The target was the DUF3887 domain-containing protein from Mycolicibacterium bacteremicum.

Target sequence: MPPTAAAEVAPDQVALSTLDEIVRGDFPAAAAEFNPTMKMFLSPPALQQSWDMYQQMFGRYVSHGMPENIARGDATVVNVPLQMAQRPGQFRLTVQPDGSVASLTFLREGVPVP

Starting nanobody, numbered sequentially along the chain: QVQLQESGGGLVQPGGSLRLSCAASGSISEDDMIGWYRQAPGKQREPVAISIMAFFPTYAEPVKGRFTISRDNAQNKVYLQMNSLKPEDTAVYYCWLFGGSTVTDSWGQGTQVTVSS

Computed backbone of the complex, before any changes:
Amino acid sequence: MPPTAAAEVAPDQVALSTLDEIVRGDFPAAAAEFNPTMKMFLSPPALQQSWDMYQQMFGRYVSHGMPENIARGDATVVNVPLQMAQRPGQFRLTVQPDGSVASLTFLREGVPVP
Amino acid sequence: QVQLQESGGGLVQPGGSLRLSCAASGSISEDDMIGWYRQAPGKQREPVAISIMAFFPTYAEPVKGRFTISRDNAQNKVYLQMNSLKPEDTAVYYCWLFGGSTVTDSWGQGTQVTVSS
């Protein structure tokens, strides 16, 4: 019996790919997975401004830690620890079942997932 | 669900200012998106300003430099300071909250802003 390979959405990979695109400065690529509401509100220039301001407050990006997936109904909240040059932070993404991004935030360390 | 209630709308002359307030019934988390949308007659509801982190906001192009969003998480309130108002700013303004971790949204009932000479 051959194995059945059904590839489902991997929310942590969506989050890490999005973070990589942000860190590389490819904000259009990062925004490509946003759902329609996020695309309207958080345009590539707005996302760039958000990241630039975050780095002004937290220092330049250094690395990220292991993503953590937290189930919330059909969606998954992915929390990715960030090592920034001046203080640690978190990158938090909400991934819907279809793989689109419903929310994206840059946070200080210690903000709990509600 | 967080309940949202707007206030502060009204009639103002071009060039004038208004400050909208939005009171939330519960705590606003730092990972919540909260902000303002507007809907002019015959048009789709559109984003105006949102706070996606406690310390920086984003704005739609037509309002940049004129509108300022702020949030007071301790009092569970969000504000929209609108300066240099223009007739095209005439709309019903809605407070909006999206719980990033709850994946739910809440809308206020809206407050009318009319900019007319």

All structures and outcomes here are computed predictions about the interface, and none was checked by experiment.

## Candidate 1: across the three loops

The binder received D31S in CDR1, F56H in CDR2, and G100L and S101N in CDR3, and scored below the starting design, which served as the first reference. Neither could be placed reliably on the target, so contacts offered no explanation.

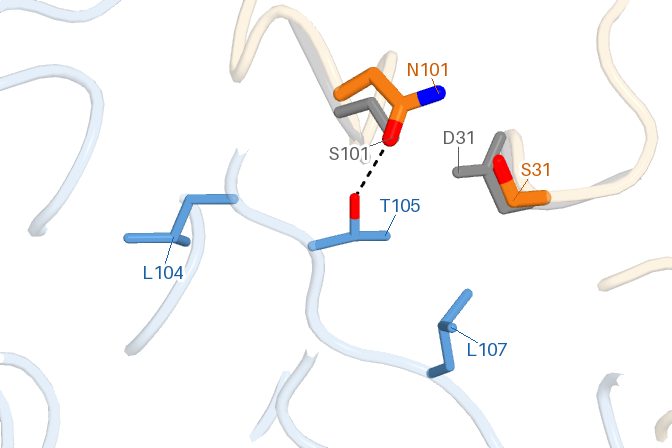
D31S and S101N near target Leu104, Thr105 and Leu107, with the old binder laid onto the new pose (old side chains gray, new ones orange, target residues blue). These views use one predicted model apiece and draw its polar contacts as dashes; some don't hold up in repeat predictions, and the text doesn't count them.

## Candidate 2: proline at 56

With F56P in CDR2, the modelled interface deteriorated. Proline removes an aromatic ring and restricts the backbone, but with both poses uncertain, neither effect could be blamed.

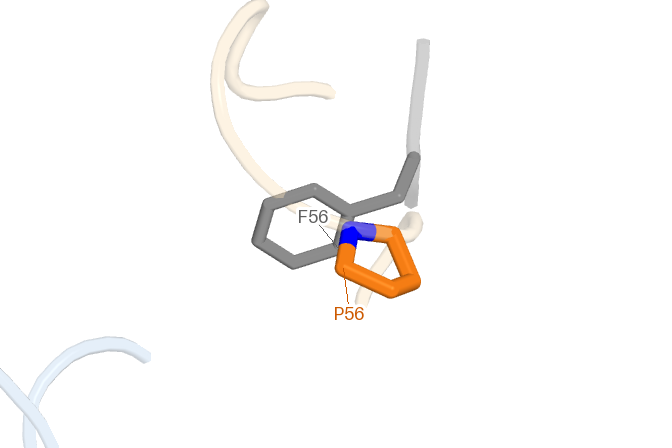
F56P, with the old binder laid onto the new pose and no target residue close enough to draw.

## Candidate 3: lysine at 33

M33K in CDR1 scored far above the starting design and became the reference. The binder now had a defined position on the target, yet its Lys33 only grazed target Met38 and Ser103. Such light contact did not explain so large a gain.

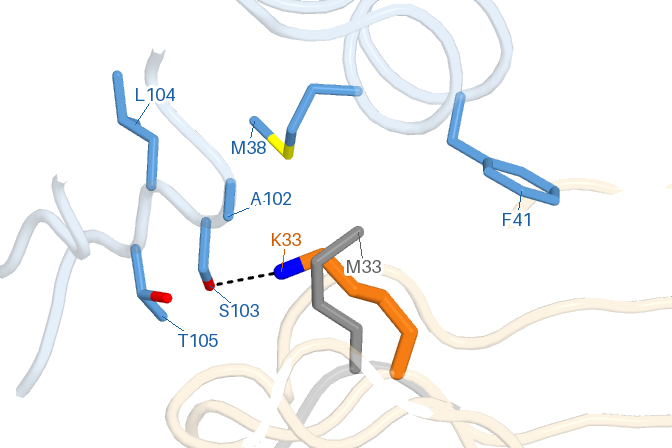
M33K among target Met38, Phe41 and Ser103.

## Candidate 4: alanine at 100

G100A in CDR3 was expected to hurt badly. The backbone of binder Gly100 had hydrogen-bonded to target Thr94, whereas the mutant had no reliable pose. Alanine retains the backbone groups needed for that bond, so the cause was unclear.

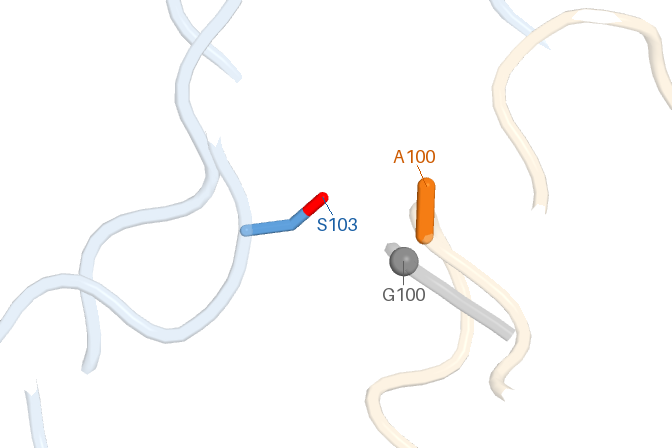
G100A beside target Ser103.

## Candidate 5: proline at 52

The modelled interface deteriorated sharply with I52P in CDR2. Binder Ile52 had rested against target Phe41 and Leu42, while proline held no lasting contact. Nearby, binder Phe55 lost target Met57, and binder Phe56 lost target Ser50. This spread suggested that proline distorted the loop as well as removing a hydrophobic contact.

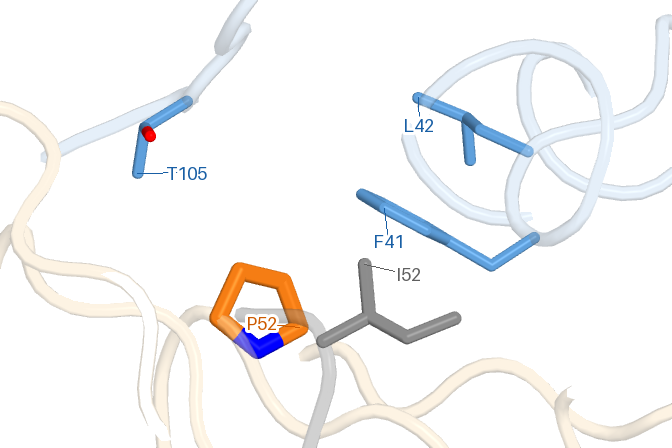
I52P near target Phe41, Leu42 and Thr105.

## Candidate 6: leucine at 53

M53L in CDR2 scored far below the reference. Binder Met53 had reached across target Leu42, Ser50 and the strand from Leu104 to Phe106, but leucine kept no stable contact. Both residues are hydrophobic, so shape probably mattered: methionine's flexible chain can thread into spaces that a shorter, branched one cannot.

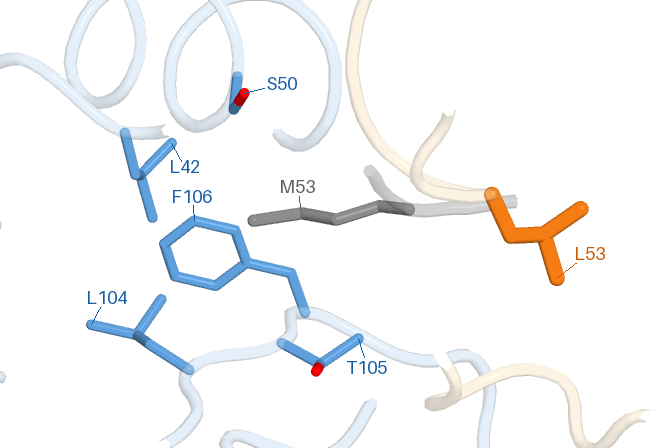
M53L among target Leu42, Ser50, Thr105 and Phe106.

## Candidate 7: tryptophan at 55

F55W in CDR2 improved the modelled interface and joined M33K in the reference. Like phenylalanine, binder Trp55 lay against target Ser50, Met53, Tyr54 and Met57 on a helix, and Phe106 on a strand. It also formed a hydrogen bond to the Phe106 backbone, and binder framework residue Tyr37 gained contact with target Phe41. Tryptophan's larger ring and NH donor plausibly suited a hydrophobic site bordered by accessible backbone.

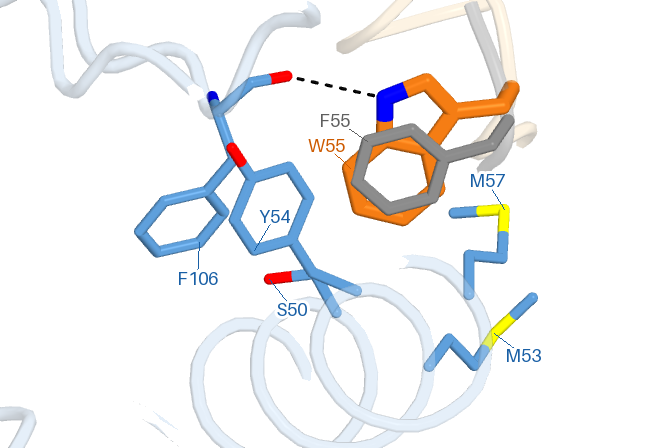
F55W with target Ser50, Met53, Tyr54, Met57 and Phe106.

## Candidate 8: valine at 31

The CDR1 mutation D31V was expected to hurt severely. Binder Asp31 had formed a salt bridge with target Arg92 while touching Thr105, Leu107 and Pro114. The valine variant could not be placed with confidence, suggesting that a hydrophobic side chain was no substitute for the charge pair.

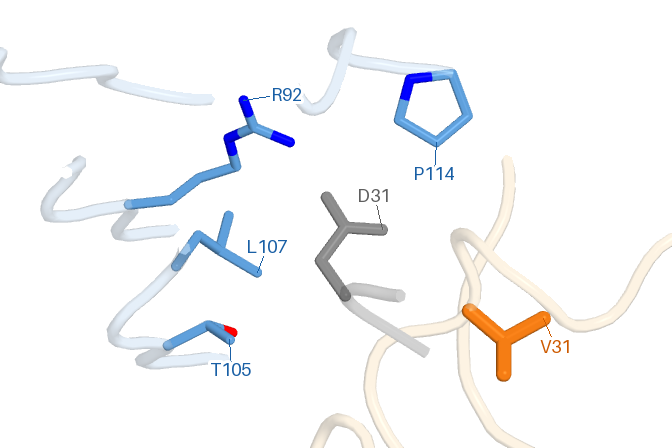
D31V laid onto the earlier design's pose, near target Arg92, Thr105, Leu107 and Pro114.

## Candidate 9: aspartate at 30

E30D in CDR1 scored about level with the reference, which kept Glu30. Either acid formed a salt bridge with target Arg108 and contacted Val111. With the charge preserved, the site apparently tolerated a side chain one carbon shorter.

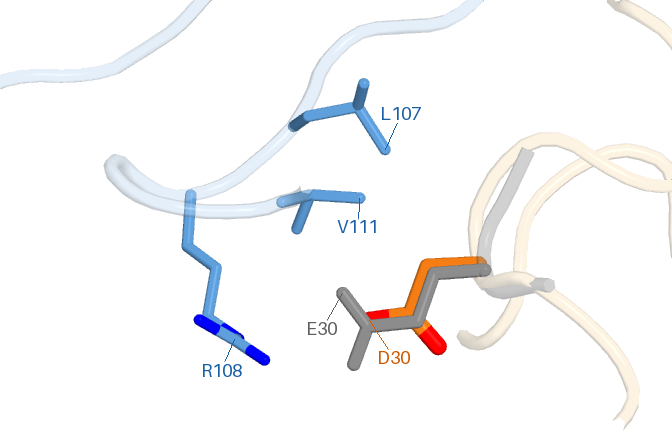
E30D beside target Leu107, Arg108 and Val111.

## Candidate 10: proline at 52 again

I52P, now in a binder carrying Trp55, scored far below the reference. Isoleucine had still covered target Phe41 and Leu42, and this time proline left no dependable pose. Tryptophan further along the loop evidently could not compensate.

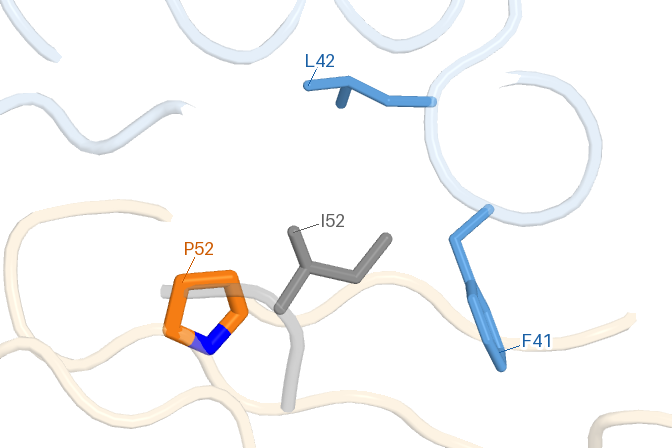
I52P next to target Phe41 and Leu42.

## Candidate 11: glutamine at 53

With M53Q, the modelled interface deteriorated. Binder Gln53 kept target Thr105 and Phe106 and hydrogen-bonded to the latter's backbone, but gave up Ser50 and Leu104. Binder Trp55 lost its own bond to that backbone, and binder Ile52 lost target Leu42. Glutamine may have mimicked methionine's reach better than leucine did, but its new hydrogen bond came with losses elsewhere.

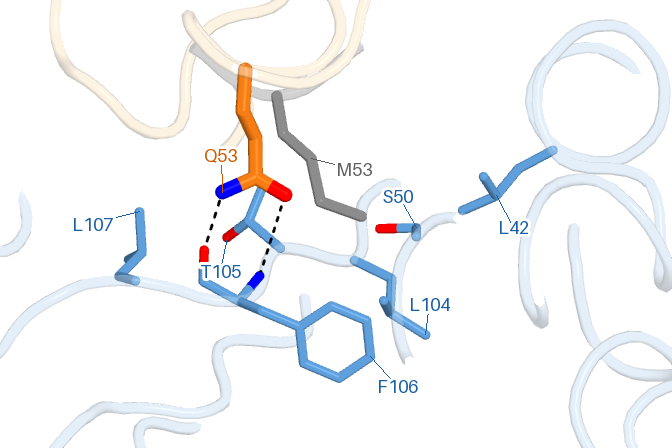
M53Q among target Leu42, Ser50, Leu104, Thr105 and Phe106.

## Candidate 12: glutamate at 55

W55E scored far below the reference. Binder Trp55 had bridged the target's helix and Phe106, and with glutamate the pose became uncertain. A smaller, charged group was probably a poor match for these methionine and aromatic side chains, since burying an unpaired charge is costly.

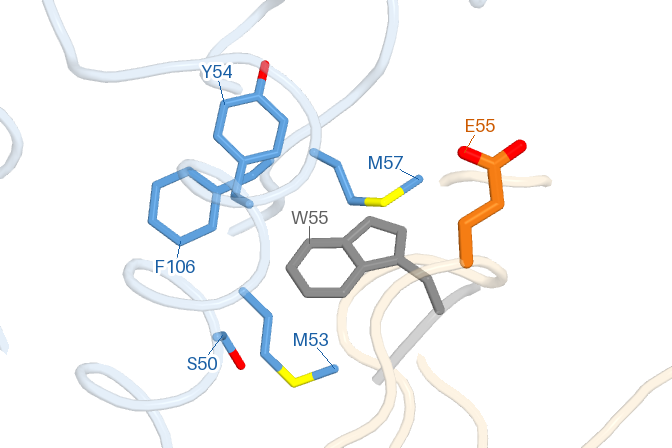
W55E with target Met53, Tyr54, Met57 and Phe106.

## Candidate 13: three arginines and an asparagine

Together, E30R, D31R, F56R and S101N were expected to hurt greatly, and no reliable pose remained. In the reference, binder Glu30 and Asp31 paired with target Arg108 and Arg92, so reversing both charges may have caused repulsion. However, binder Phe56 had contacted the target's helix and binder Ser101 its Pro114, so no single mutation could be blamed.

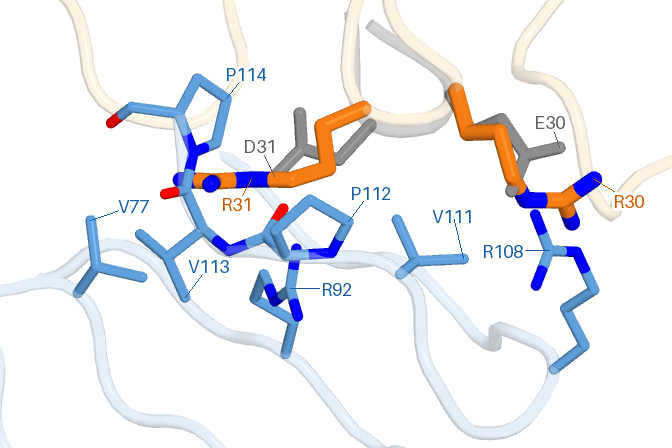
D31R and E30R laid onto the earlier design's pose, near target Arg92, Arg108 and Val111.

## Candidate 14: proline at 30

E30P caused a large deterioration in the modelled interface. Binder Pro30 still touched target Val111, but the salt bridge to Arg108 was gone. Read alongside E30D, this pointed to negative charge as the useful feature, although proline's rigidity may also have contributed.

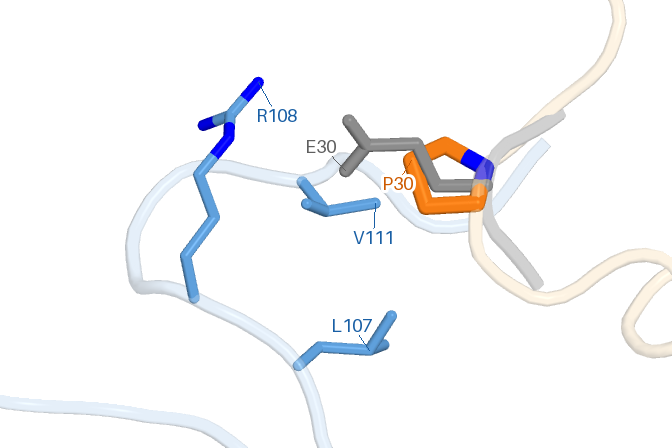
E30P beside target Leu107, Arg108 and Val111.

## Candidate 15: pairs in CDR1 and CDR3

The combination of S29R, E30A, G100Y and S101R scored far below the reference and had no trustworthy pose. Both binder serines had lain by target Pro114, Glu30 had paired with target Arg108, and Gly100 had bonded to target Thr94. Removing an acid while adding bulk and positive charge near target arginines was a plausible cause, but the effects could not be separated.

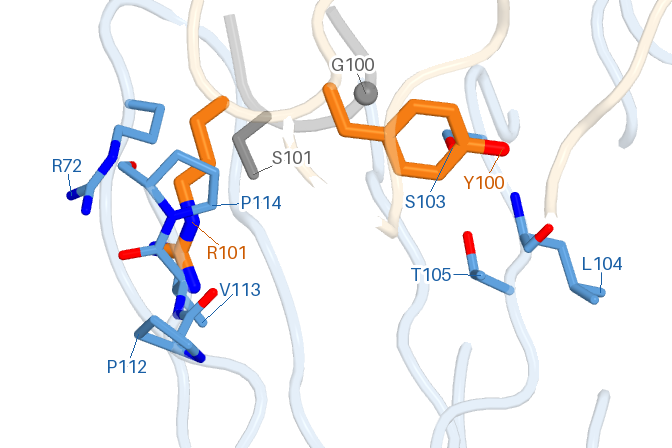
S101R and G100Y laid onto the earlier design's pose, near target Arg72, Ser103 and Pro114.

## Candidate 16: aspartate at 101

S101D in CDR3 was expected to hurt. Serine and aspartate both sat against target Pro114, so the contacts did not account for the difference. Acids apparently useful in CDR1 did not imply that extra negative charge would help everywhere.

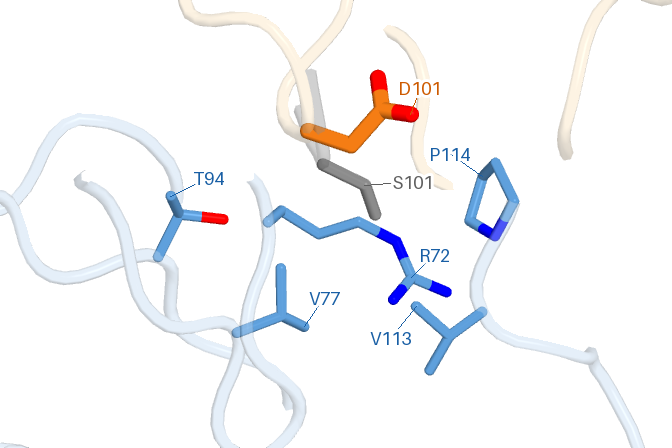
S101D near target Arg72, Thr94 and Pro114.

## Candidate 17: tyrosine, alanine and two valines

With S29Y, A54V, T58V and G100A, the modelled interface improved greatly, and all four entered the reference. In CDR1, Tyr29 settled against target Pro114, which serine had only brushed; aromatic rings often stack well on proline. In CDR2, position 54 still made no consistent contact, and position 58 still only skimmed target Phe41. In CDR3, Ala100 kept the backbone hydrogen bond to target Thr94.

Elsewhere, binder Pro47 gained target Met40 and binder Ser101 gained target Arg72, while binder Met53 lost target Ser50 and Trp55 lost its hydrogen bond to target Phe106. The binder may therefore have shifted a little. No mutation could be credited individually, and the inclusion of G100A, so damaging alone in an earlier reference, suggested that its effect depended on context.

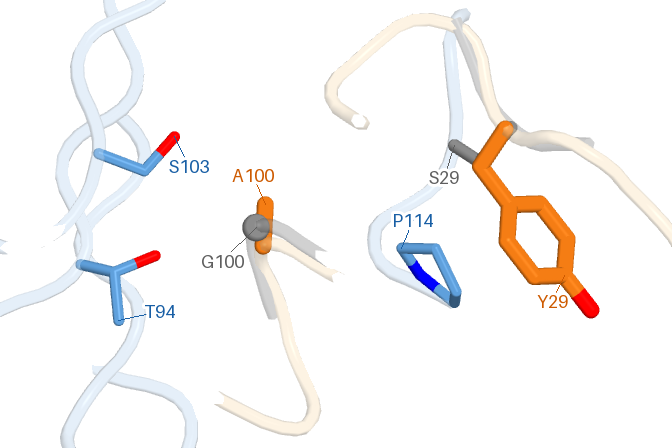
G100A and S29Y with target Thr94, Ser103 and Pro114.

## Candidate 18: arginine at 56

F56R scored far below the new reference. Binder Phe56 had lain along the target's helix at Ala46, Gln49, Ser50 and Met53, whereas the arginine variant found no convincing pose. A flexible, charged side chain probably could not replace the flat, nonpolar ring.

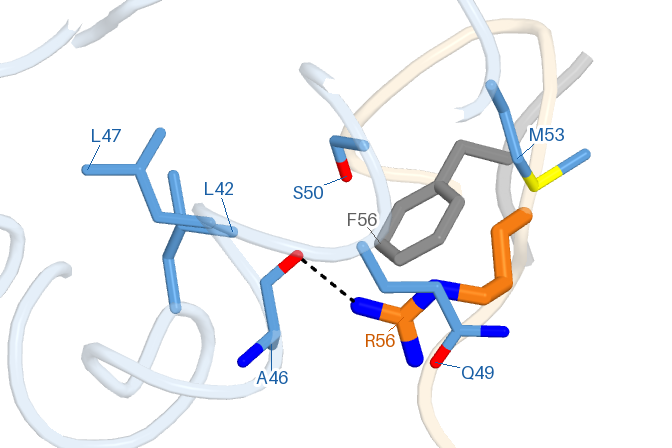
F56R near target Ala46, Gln49, Ser50 and Met53.

## Candidate 19: aspartate at 56

The modelled interface deteriorated steeply with F56D. Binder Asp56 kept target Ser50 and Met53 and hydrogen-bonded to Ser50, but lost Ala46 and Gln49. The binder's own Met53 gained target Leu104 without rescuing the result. Broad coverage of the helix appeared to matter more than an added polar bond.

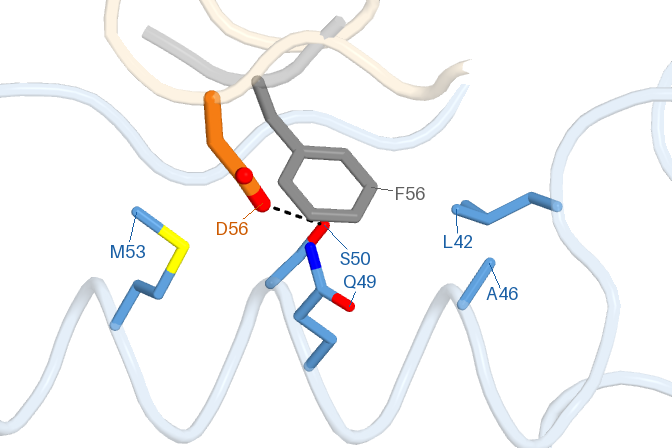
F56D near target Ala46, Gln49, Ser50 and Met53.

## What the predictions favored

Candidate 17 was the best design, carrying S29Y, M33K, A54V, F55W, T58V and G100A. It scored far above the start, and its interface was predicted with confidence.

Final sequence: QVQLQESGGGLVQPGGSLRLSCAASGSIYEDDKIGWYRQAPGKQREPVAISIMVWFPVYAEPVKGRFTISRDNAQNKVYLQMNSLKPEDTAVYYCWLFGASTVTDSWGQGTQVTVSS

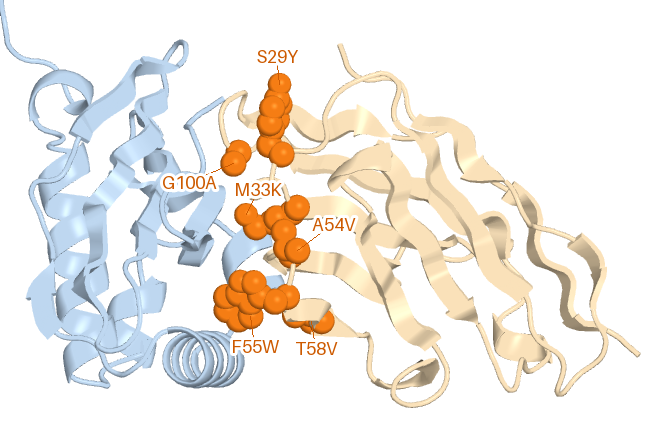
The final complex, with the target pale blue, the binder pale orange and side chains that differ from the start as orange spheres.

The predictions favored a hydrophobic CDR2: Ile52 against target Phe41 and Leu42, a flexible Met53 against target Thr105 and Phe106, and aromatic Trp55 and Phe56 along the target's helix. Binder Tyr37, Pro47, Ile50 and Trp96 also gathered around target Phe41, though none was tested by mutation.

In CDR1, they favored acids at 30 and 31, facing target Arg108 and Arg92, and lysine at 33, which in the final model hydrogen-bonded to target Ser103. Tyr29 covered target Pro114, but was tested only in combination. In CDR3, small residues at 100 and 101 met target Thr94 and Arg72, while binder Phe98 and Val103 contacted target Ala102 and Gln96.

The predictions disfavored proline at binder positions 30, 52 and 56, charge at 55 or 56, leucine or glutamine at 53, aspartate at 101, and loss of the negative charge at 30 or 31. In CDR2, they preferred well-fitted nonpolar packing to a hydrogen bond gained at its expense.